# A nanobody against a Lactonifactor regulator

The target is a Lactonifactor protein, or possibly one domain of it, annotated as a negative regulator of genetic competence, sporulation and motility. Its binding site combines a helical face, an exposed strand with hydrophobic residues alongside, and loops carrying acidic side chains.

Target sequence: MKVEKINDSQFLWSLDKNDFVENQLKLQDFLLGTTKVQTLFQRALEMAEEDFQFQVEGYLLYCQLTEMSEEKVSFAITKKKQLAENQQLPENIIEPGQDLFLLYRFESLDDVIHASRILNGRVQVVNSLYQVDNQYYILADPDTDNEQQMNTCGIVWTEFAPLKAISRAQKAYMEEHHDCIIAEHAMETLAKL

Starting nanobody sequence: QVQLVESGGGLVQAGGSLRLSCAASGSISSINTMGWYRQAPGKQRELVAVISNDGDTDYADSVEGRSTISSDNAKNTVYLQLSSLKPEDTAVYYCNALEVINRPRLEWVVYWGQGTQVTVSS

Modelled complex:
């Protein structure tokens, strides 16, 4: 696994396919934040301290999932107190406490339909279907009141599609520039077909 | 908020044993893992051991076979038993805790204790 300094308050933690094999990890472990993933996060903190003297004493650390696929999983780690003082973030790093949306990229509409049937209409999370070129995207708005429902959806969706976390601005760009095939209730709608 | 207090450090002879404690207080029902780190004079802080709320453990190679991490959920306390101590084990030992606060976004928060000194004499 790899740690890369972003600035004095942030670093990027990345795991690749070799890390998944060596640690017997599945993608759902990362979605659920299982003991295996949390143990590896403790080791990542050690690496960051060794590699670029990332000091954590007296700070709260936020660990946010930014990317997940069969090839790679990435997290942004942020010190809370320094971020509250107008710390500039890299363009692709989402500030702690900002709205986060989940984008799942499916290779085909058949895969989206298969996922919808597995969920069997039990989706209460806002989920919209977009088509961009020859690929299909499920854009999910995670609702904290529906944490268990979102975890169930996430487990099923990641069997078919790599995940990327996007900002509200990136969501707005998607909504303005791409065709929305099914708004808000895509999984439920597709399960009835 | 979670607050962590370490105790049980002190002076011990080489080959001896110590039991370190980390007591958690505050909003402790959400803690997922606790870990022990150490920092020797002039060295980087290093991971020693980790325990999860379901009892899974992991150890650094440097202390494997000489340490045991355990928990007492009734007292919200995590212990690190160190045995066969060497002068190289002399360090400040820190406890931390990891809380998962937003599972759909996988947001985690890490809390740190103030540390307890362990000194191993020859």
């Amino acid at each position: 696994m790899k740690v890369e300094k972003i600035n004095d308050s942030q670093f990027l933690w990345s795991l690749d396919k070799n890390d998944f094999v060596e640690n017997q990890l599945k993608l759902q472990d990362f979605l659920l934040g299982t003991t295996k993933v949390q143990t590896l996060f403790q080791r990542a903190l050690e690496m960051a301290e060794e590699d670029f003297q990332f000091q954590v004493e007296g700070y709260l650390l936020y660990c946010q999932l930014t990317e997940m696929s069969e090839e790679k999983v990435s997290f942004a780690i942020t010190k809370k107190k320094q971020l509250a003082e107008n710390q500039q973030l890299p363009e692709n790093i989402i500030e702690p406490g900002q709205d986060l949306f989940l984008l799942y990229r499916f290779e085909s509409l058949d895969d989206v339909i298969h996922a919808s049937r597995i969920l069997n209409g039990r989706v209460q999370v806002v989920n919209s279907l977009y088509q961009v070129d020859n690929q299909y995207y499920i854009l999910a708005d995670p609702d904290t009141d529906n944490e268990q429902q979102m975890n169930t959806c996430g487990i099923v969706w990641t069997e078919f599609a790599p995940l990327k976390a996007i900002s509200r601005a990136q969501k707005a760009y998607m909504e303005e520039h791409h065709d929305c095939i099914i708004a808000e209730h895509a999984m439920e709608t597709l399960a009835k077909l | 908020q979670v607050q962590l207090v370490e105790s049980g450090g002190g002076l011990v002879q080489a080959g001896g044993s110590l039991r370190l404690s980390c007591a958690a207080s505050g909003s402790i029902s959400s803690i997922n893992t606790m870990g022990w780190y150490r920092q020797a004079p002039g060295k980087q802080r290093e991971l020693v051991a980790v325990i999860s709320n379901d009892g899974d453990t992991d150890y650094a190679d440097s202390v494997e076979g000489r340490s045991t991490i355990s928990s007492d959920n009734a007292k919200n306390t995590v212990y690190l038993q160190l045995s066969s101590l060497k002068p190289e084990d002399t360090a400040v030992y820190y406890c931390n805790a990891l809380e998962v606060i937003n599972r759909p976004r996988l947001e985690w928060v890490v809390y740190w204790g103030q540390g307890t000194q362990v000194t191993v004499s020859s």

Numbering runs sequentially along each chain and follows no antibody scheme. Every structure and every effect on binding here comes from computation, not experiment. Each mutant is compared with the parent sequence, meaning the best design up to that point.

## CDR3 and the CDR2 flank

Q: Does Tyr59→Ser + Arg105→Leu in the binder compromise recognition of the target?

A: No, predicted recognition is unaffected, and the parent sequence stays. CDR2 position 59 makes no lasting contact either way. In CDR3, Arg105 forms a salt bridge with target Asp99, whereas leucine lies against target Leu100, Leu102 and Pro142. Hydrophobic contact may make up for the lost charge pair.

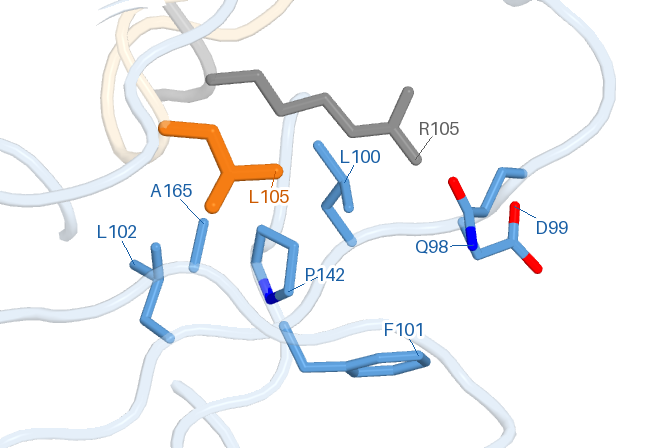
Arg105→Leu near target Asp99, Leu100, Leu102 and Pro142, with the old side chain gray, the new one orange and target residues blue. Dashes in these pictures mark polar contacts in a single prediction; the description keeps to bonds found in a majority of the models.

Q: How is the thermodynamic favourability of binding affected by Arg103→Glu + Val109→Leu, both in CDR3?

A: It is essentially unaffected in the prediction, so neither edit is kept. Glu103 replaces a salt bridge to target Glu147 with a meeting of like charges, while Leu109 touches target Leu60 and Tyr62 just as valine does. The pose shifts, and new contacts with target Leu31 may offset the repulsion.

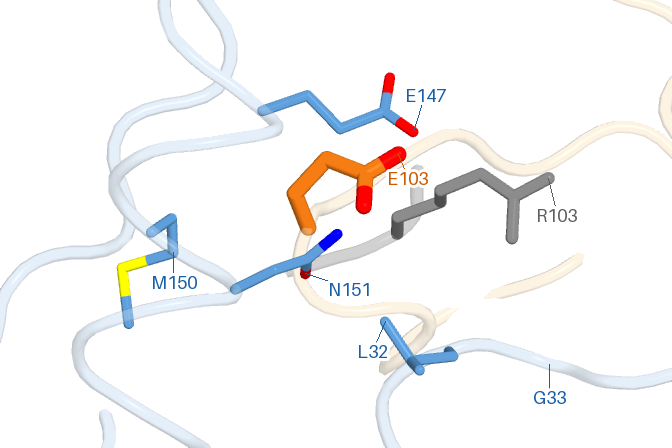
Arg103→Glu with target Leu32, Glu147, Met150 and Asn151.

Q: Is the CDR2 mutant Asp58→Glu a gain, a loss or neutral for binding?

A: Neutral, as modelled. Aspartate only grazes target Thr39, and the longer glutamate rests against target Thr35. That contact apparently adds little, and Asp58 stays.

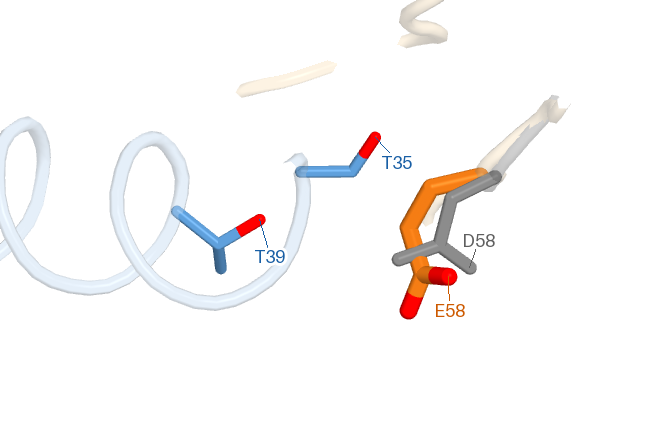
Asp58→Glu beside target Thr35 and Thr39, with the old binder laid onto the new pose.

Q: Is Asp58→Ile + Val110→Ile deleterious to binding?

A: Yes, it is predicted to be strongly deleterious, and both edits are dropped. In the parent sequence, CDR3 Val110 sits against target Phe41 and pairs its backbone with target Leu61. The mutant cannot be placed reliably on the target, so there are no new contacts to explain the loss or assign it to either edit.

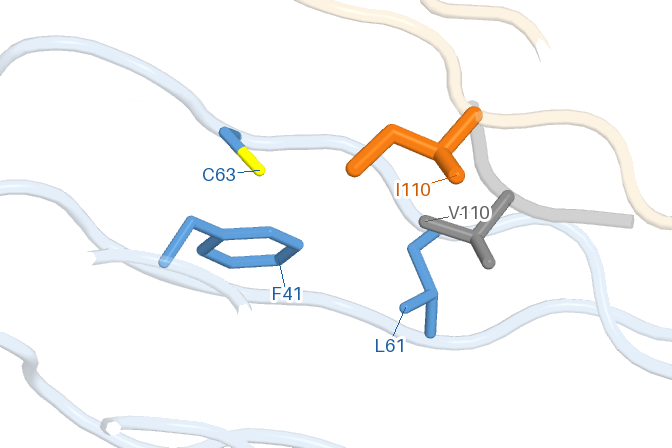
Val110→Ile with target Phe41, Leu61 and Cys63.

Q: Does Asp56→Glu + Tyr59→Asn in CDR2 compromise recognition?

A: No, computed recognition is about the same, and the parent sequence stands. Asp56 rests on target Thr35, which glutamate merely brushes, and position 59 again has no persistent partner. Framework Leu47 also loses a backbone hydrogen bond to target Glu46. These contacts seem to bear little weight.

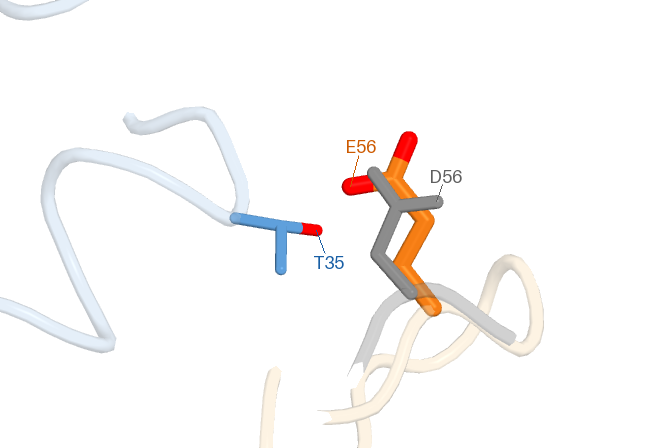
Asp56→Glu beside target Thr35.

## The CDR3 strand and tip

Q: What does Val110→Leu do to the favourability of binding?

A: It leaves the prediction about level, and valine stays. Leucine gives up contact with target Phe41 but still touches target Leu61 and keeps the backbone hydrogen bond to it. That pairing of strands may matter more than the exact fit of the side chain.

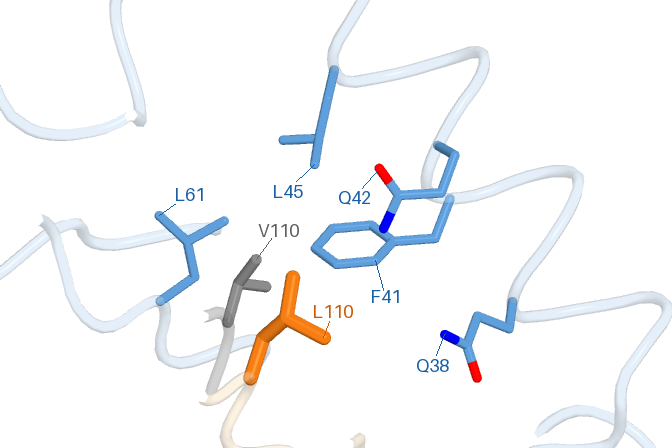
Val110→Leu with target Phe41, Leu45 and Leu61.

Q: Does the CDR3 mutant Asn102→Ser count as gain, loss or neutral?

A: Neutral for predicted binding, so it is set aside. Asparagine hardly reaches target Thr144, and the shorter serine holds no contact. There seems to be little here to lose.

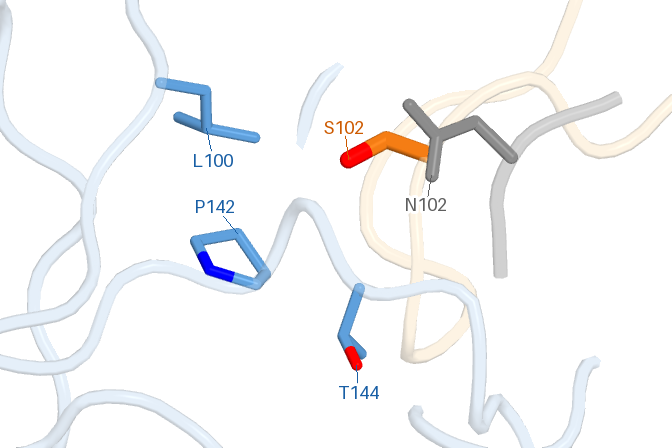
Asn102→Ser near target Leu100, Pro142 and Thr144.

Q: Is Pro104→Lys in CDR3 deleterious to binding?

A: No; it is predicted to be highly advantageous, and this mutant becomes the parent sequence. Proline lies against target Glu147 and Met150. With lysine the pose shifts: the residue forms a salt bridge with target Asp141, touches target Phe101 and Thr144, and makes a backbone hydrogen bond with target Leu100.

Lysine brings a positive charge to an acidic patch, along with the backbone NH and flexibility that proline lacks. Any of these may contribute. So may changes further off, where framework Arg45 gains a salt bridge to target Glu49, although Tyr37 and Leu47 of the binder lose hydrogen bonds.

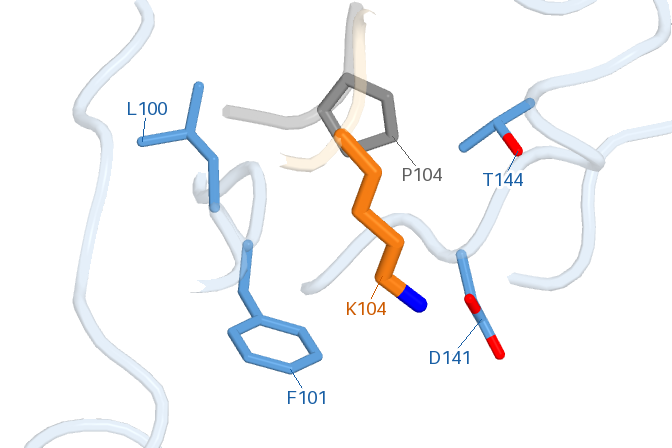
Pro104→Lys with target Leu100, Phe101, Asp141 and Thr144, the old binder laid onto the new pose.

## The helical face and the neighbouring strand

Q: Does Leu98→Tyr + Glu99→Arg, at the base of CDR3, compromise recognition?

A: No, predicted recognition improves, and both edits are carried forward. Leu98 touches only target Gln38. Tyrosine spreads over target Gly33, Val37 and Gln38, and hydrogen bonds to the backbone of target Phe30. Its ring offers a broad surface, and its hydroxyl a polar anchor.

Binder position 99 has no stable partner before or after, while binder Arg103 gains a hydrogen bond to target Asn151. The contacts point to tyrosine, but this mutant alone cannot separate the two edits.

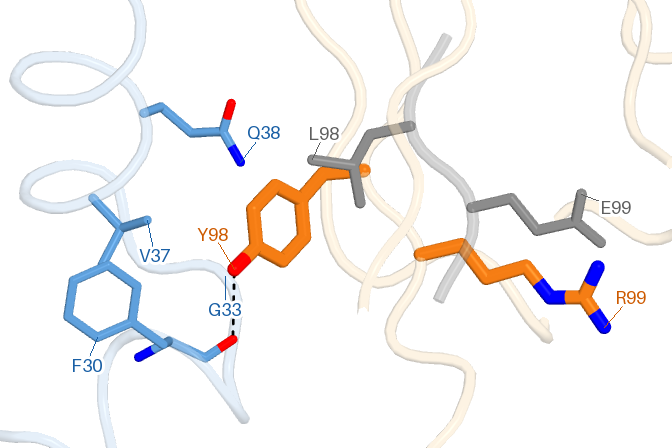
Leu98→Tyr + Glu99→Arg with target Phe30, Gly33, Val37 and Gln38.

Q: How does the favourability of binding respond to Thr33→Ser + Val109→Ile?

A: It goes up in the model, and both edits join the parent sequence. In CDR1, serine keeps threonine's hydrogen bond to the backbone of target Gly33, and turns simple contact with target Gln38 into a hydrogen bond. In CDR3, Ile109 leans on target Leu60, where valine in this pose touches target Tyr62. Isoleucine is larger but retains the branching that suits a strand.

Framework Gln44 also gains hydrogen bonds to target Glu49 and the Glu46 backbone, while framework Tyr94 and Trp112 lose contacts. The credit belongs to the pair of edits.

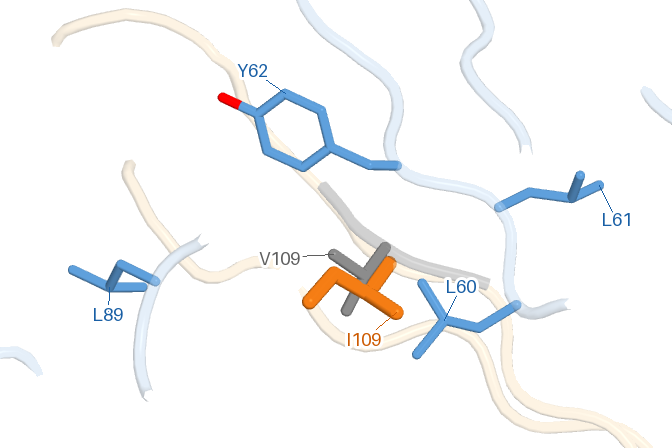
Val109→Ile with target Leu60, Leu61, Tyr62 and Leu89.

Q: Gain, loss or neutral: which describes Ser52→Pro + Tyr98→Leu?

A: A large predicted loss, so the parent sequence is retained. Leu98 touches only target Gly33, giving up the hydrogen bond to target Phe30 and the contacts with target Val37 and Gln38. CDR2 position 52 skims target Gly33 and Thr35 as either residue. Any harm from proline might come from constraining the backbone, which the contacts do not show.

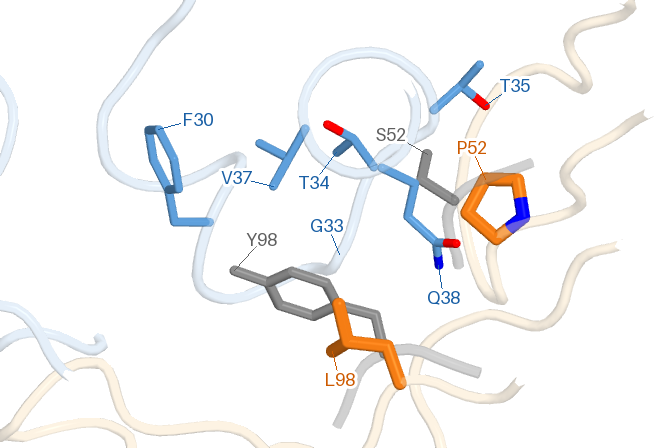
Tyr98→Leu + Ser52→Pro with target Phe30, Gly33, Thr35, Val37 and Gln38.

## The acidic patch and the base of CDR3

Q: Is Lys104→Arg deleterious to binding?

A: No, it is expected to be neutral, and lysine stays. Arginine keeps the backbone bond with target Leu100 and the salt bridge to target Asp141, and adds bridges to target Asp99 and Asp143. Both residues sit near the like charge of target Arg168. The extra bridges bring no clear benefit, perhaps because stripping water from charged groups has a cost.

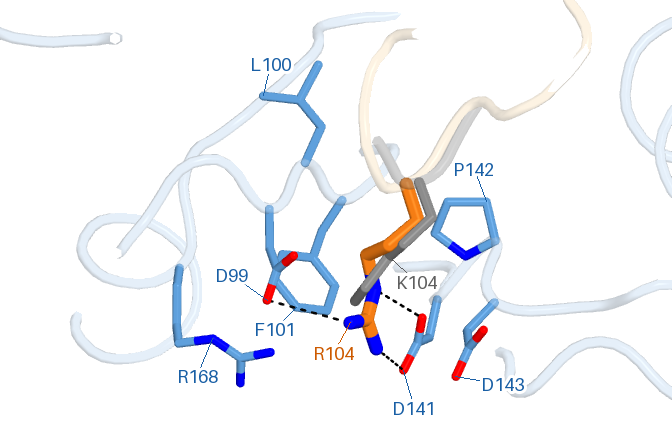
Lys104→Arg among target Asp99, Asp141, Asp143 and Arg168.

Q: Does Ser29→Ala + Arg103→Ser compromise recognition?

A: Yes, modelled recognition is compromised, and the edits are discarded. CDR1 Ser29 has only a glancing contact with target Gln148 to lose. Arg103 spans target Leu31, Pro142, Met150 and Asn151 and forms a salt bridge with target Glu147, whereas serine reaches only Met150. Binder Arg99 takes over the bridge, apparently without making good the loss.

Position 103 is the likelier cause, though it is not isolated. Glutamate is tolerated there in the earlier pose, so reach may matter more than charge.

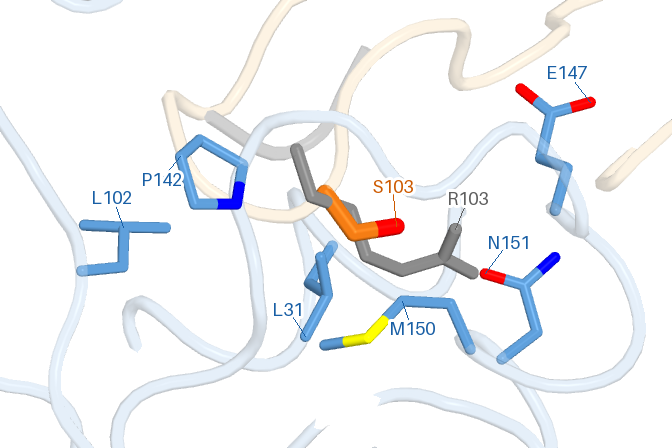
Arg103→Ser with target Leu31, Pro142, Glu147, Met150 and Asn151.

Q: How is the favourability of binding affected by Tyr98→Leu alone?

A: It is predicted to go down, so tyrosine stays. Leucine touches only target Gln38 and has no hydroxyl for the backbone of target Phe30. New CDR1 contacts do not compensate. This isolates the value of Tyr98, and suggests that Ser52→Pro adds to the larger loss when the two edits come together.

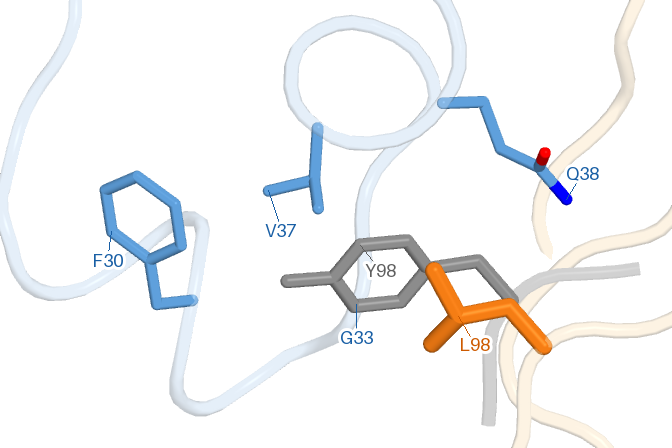
Tyr98→Leu with target Phe30, Gly33, Val37 and Gln38.

Q: Is Tyr98→Leu + Lys104→Pro a gain, a loss or neutral?

A: A large loss in computed binding, and the parent sequence holds. Leu98 again reaches only target Gln38. Pro104 lies against target Pro142 and Met150, with neither the salt bridge to target Asp141 nor the backbone bond with target Leu100. The drop exceeds that of Tyr98→Leu alone, consistent with a separate contribution from position 104.

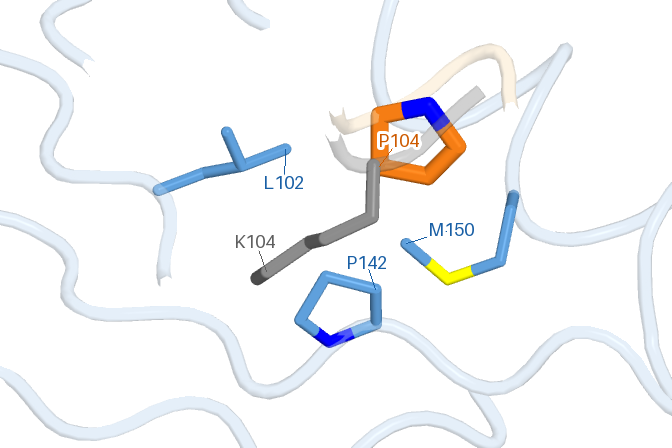
Lys104→Pro with target Leu102, Pro142 and Met150, the old binder laid onto the new pose.

Q: Is Tyr98→Leu + Lys104→Arg deleterious to binding?

A: Yes, it is predicted to be deleterious, much like Tyr98→Leu alone, and is not kept. Arg104 again bridges to all three target aspartates and pairs with the target Leu100 backbone. That does not repay what Leu98 loses at target Phe30, Gly33 and Val37.

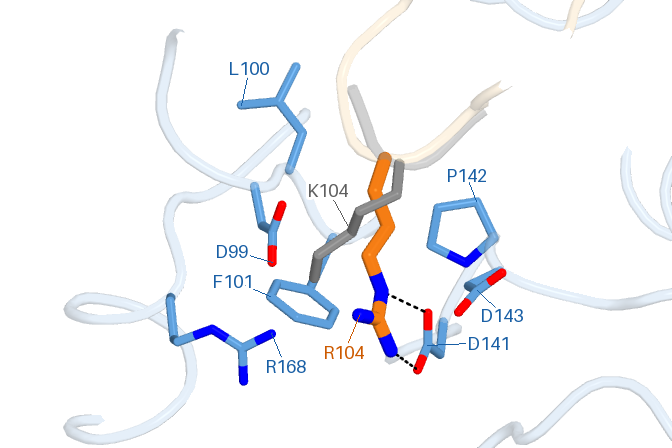
Lys104→Arg among target Asp99, Leu100, Asp141, Asp143 and Arg168.

## The whole interface

The best design carries Thr33→Ser + Leu98→Tyr + Glu99→Arg + Pro104→Lys + Val109→Ile. It is predicted to bind far better than the starting nanobody, and its interface is modelled with confidence.

Final sequence: QVQLVESGGGLVQAGGSLRLSCAASGSISSINSMGWYRQAPGKQRELVAVISNDGDTDYADSVEGRSTISSDNAKNTVYLQLSSLKPEDTAVYYCNAYRVINRKRLEWIVYWGQGTQVTVSS

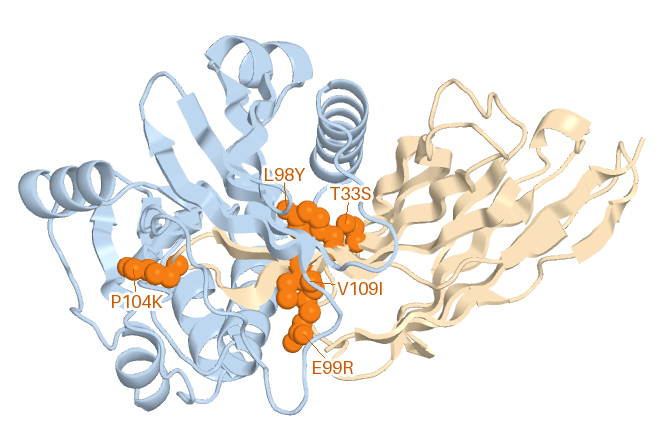
The final complex, with the target pale blue, the binder pale orange and side chains that differ from the start as orange spheres.

The predictions favour a binder whose CDR3 runs along the target's exposed strand. Binder Leu106, Trp108 and Val110 pair their backbones with target Leu65, Cys63 and Leu61, and their hydrophobic side chains meet target residues including Trp13, Phe30, Phe41 and Phe75. Leu106 and Trp108 are never varied, so their importance is inferred from contacts alone.

Binder position 104 does best with lysine or arginine, facing target Asp141 with its backbone free to bond with target Leu100. Position 98 favours tyrosine, which covers the helical face and bonds to the target Phe30 backbone. Position 103 appears to prefer a long side chain, and Ser33 and Ile109 are favoured as a pair. The edits tried at binder positions 56, 59, 102 and 105 make little difference.

The predictions argue against proline at 104, leucine at 98 and probably proline at 52. They also disfavour Ser29→Ala + Arg103→Ser and Asp58→Ile + Val110→Ile, each tested only in combination.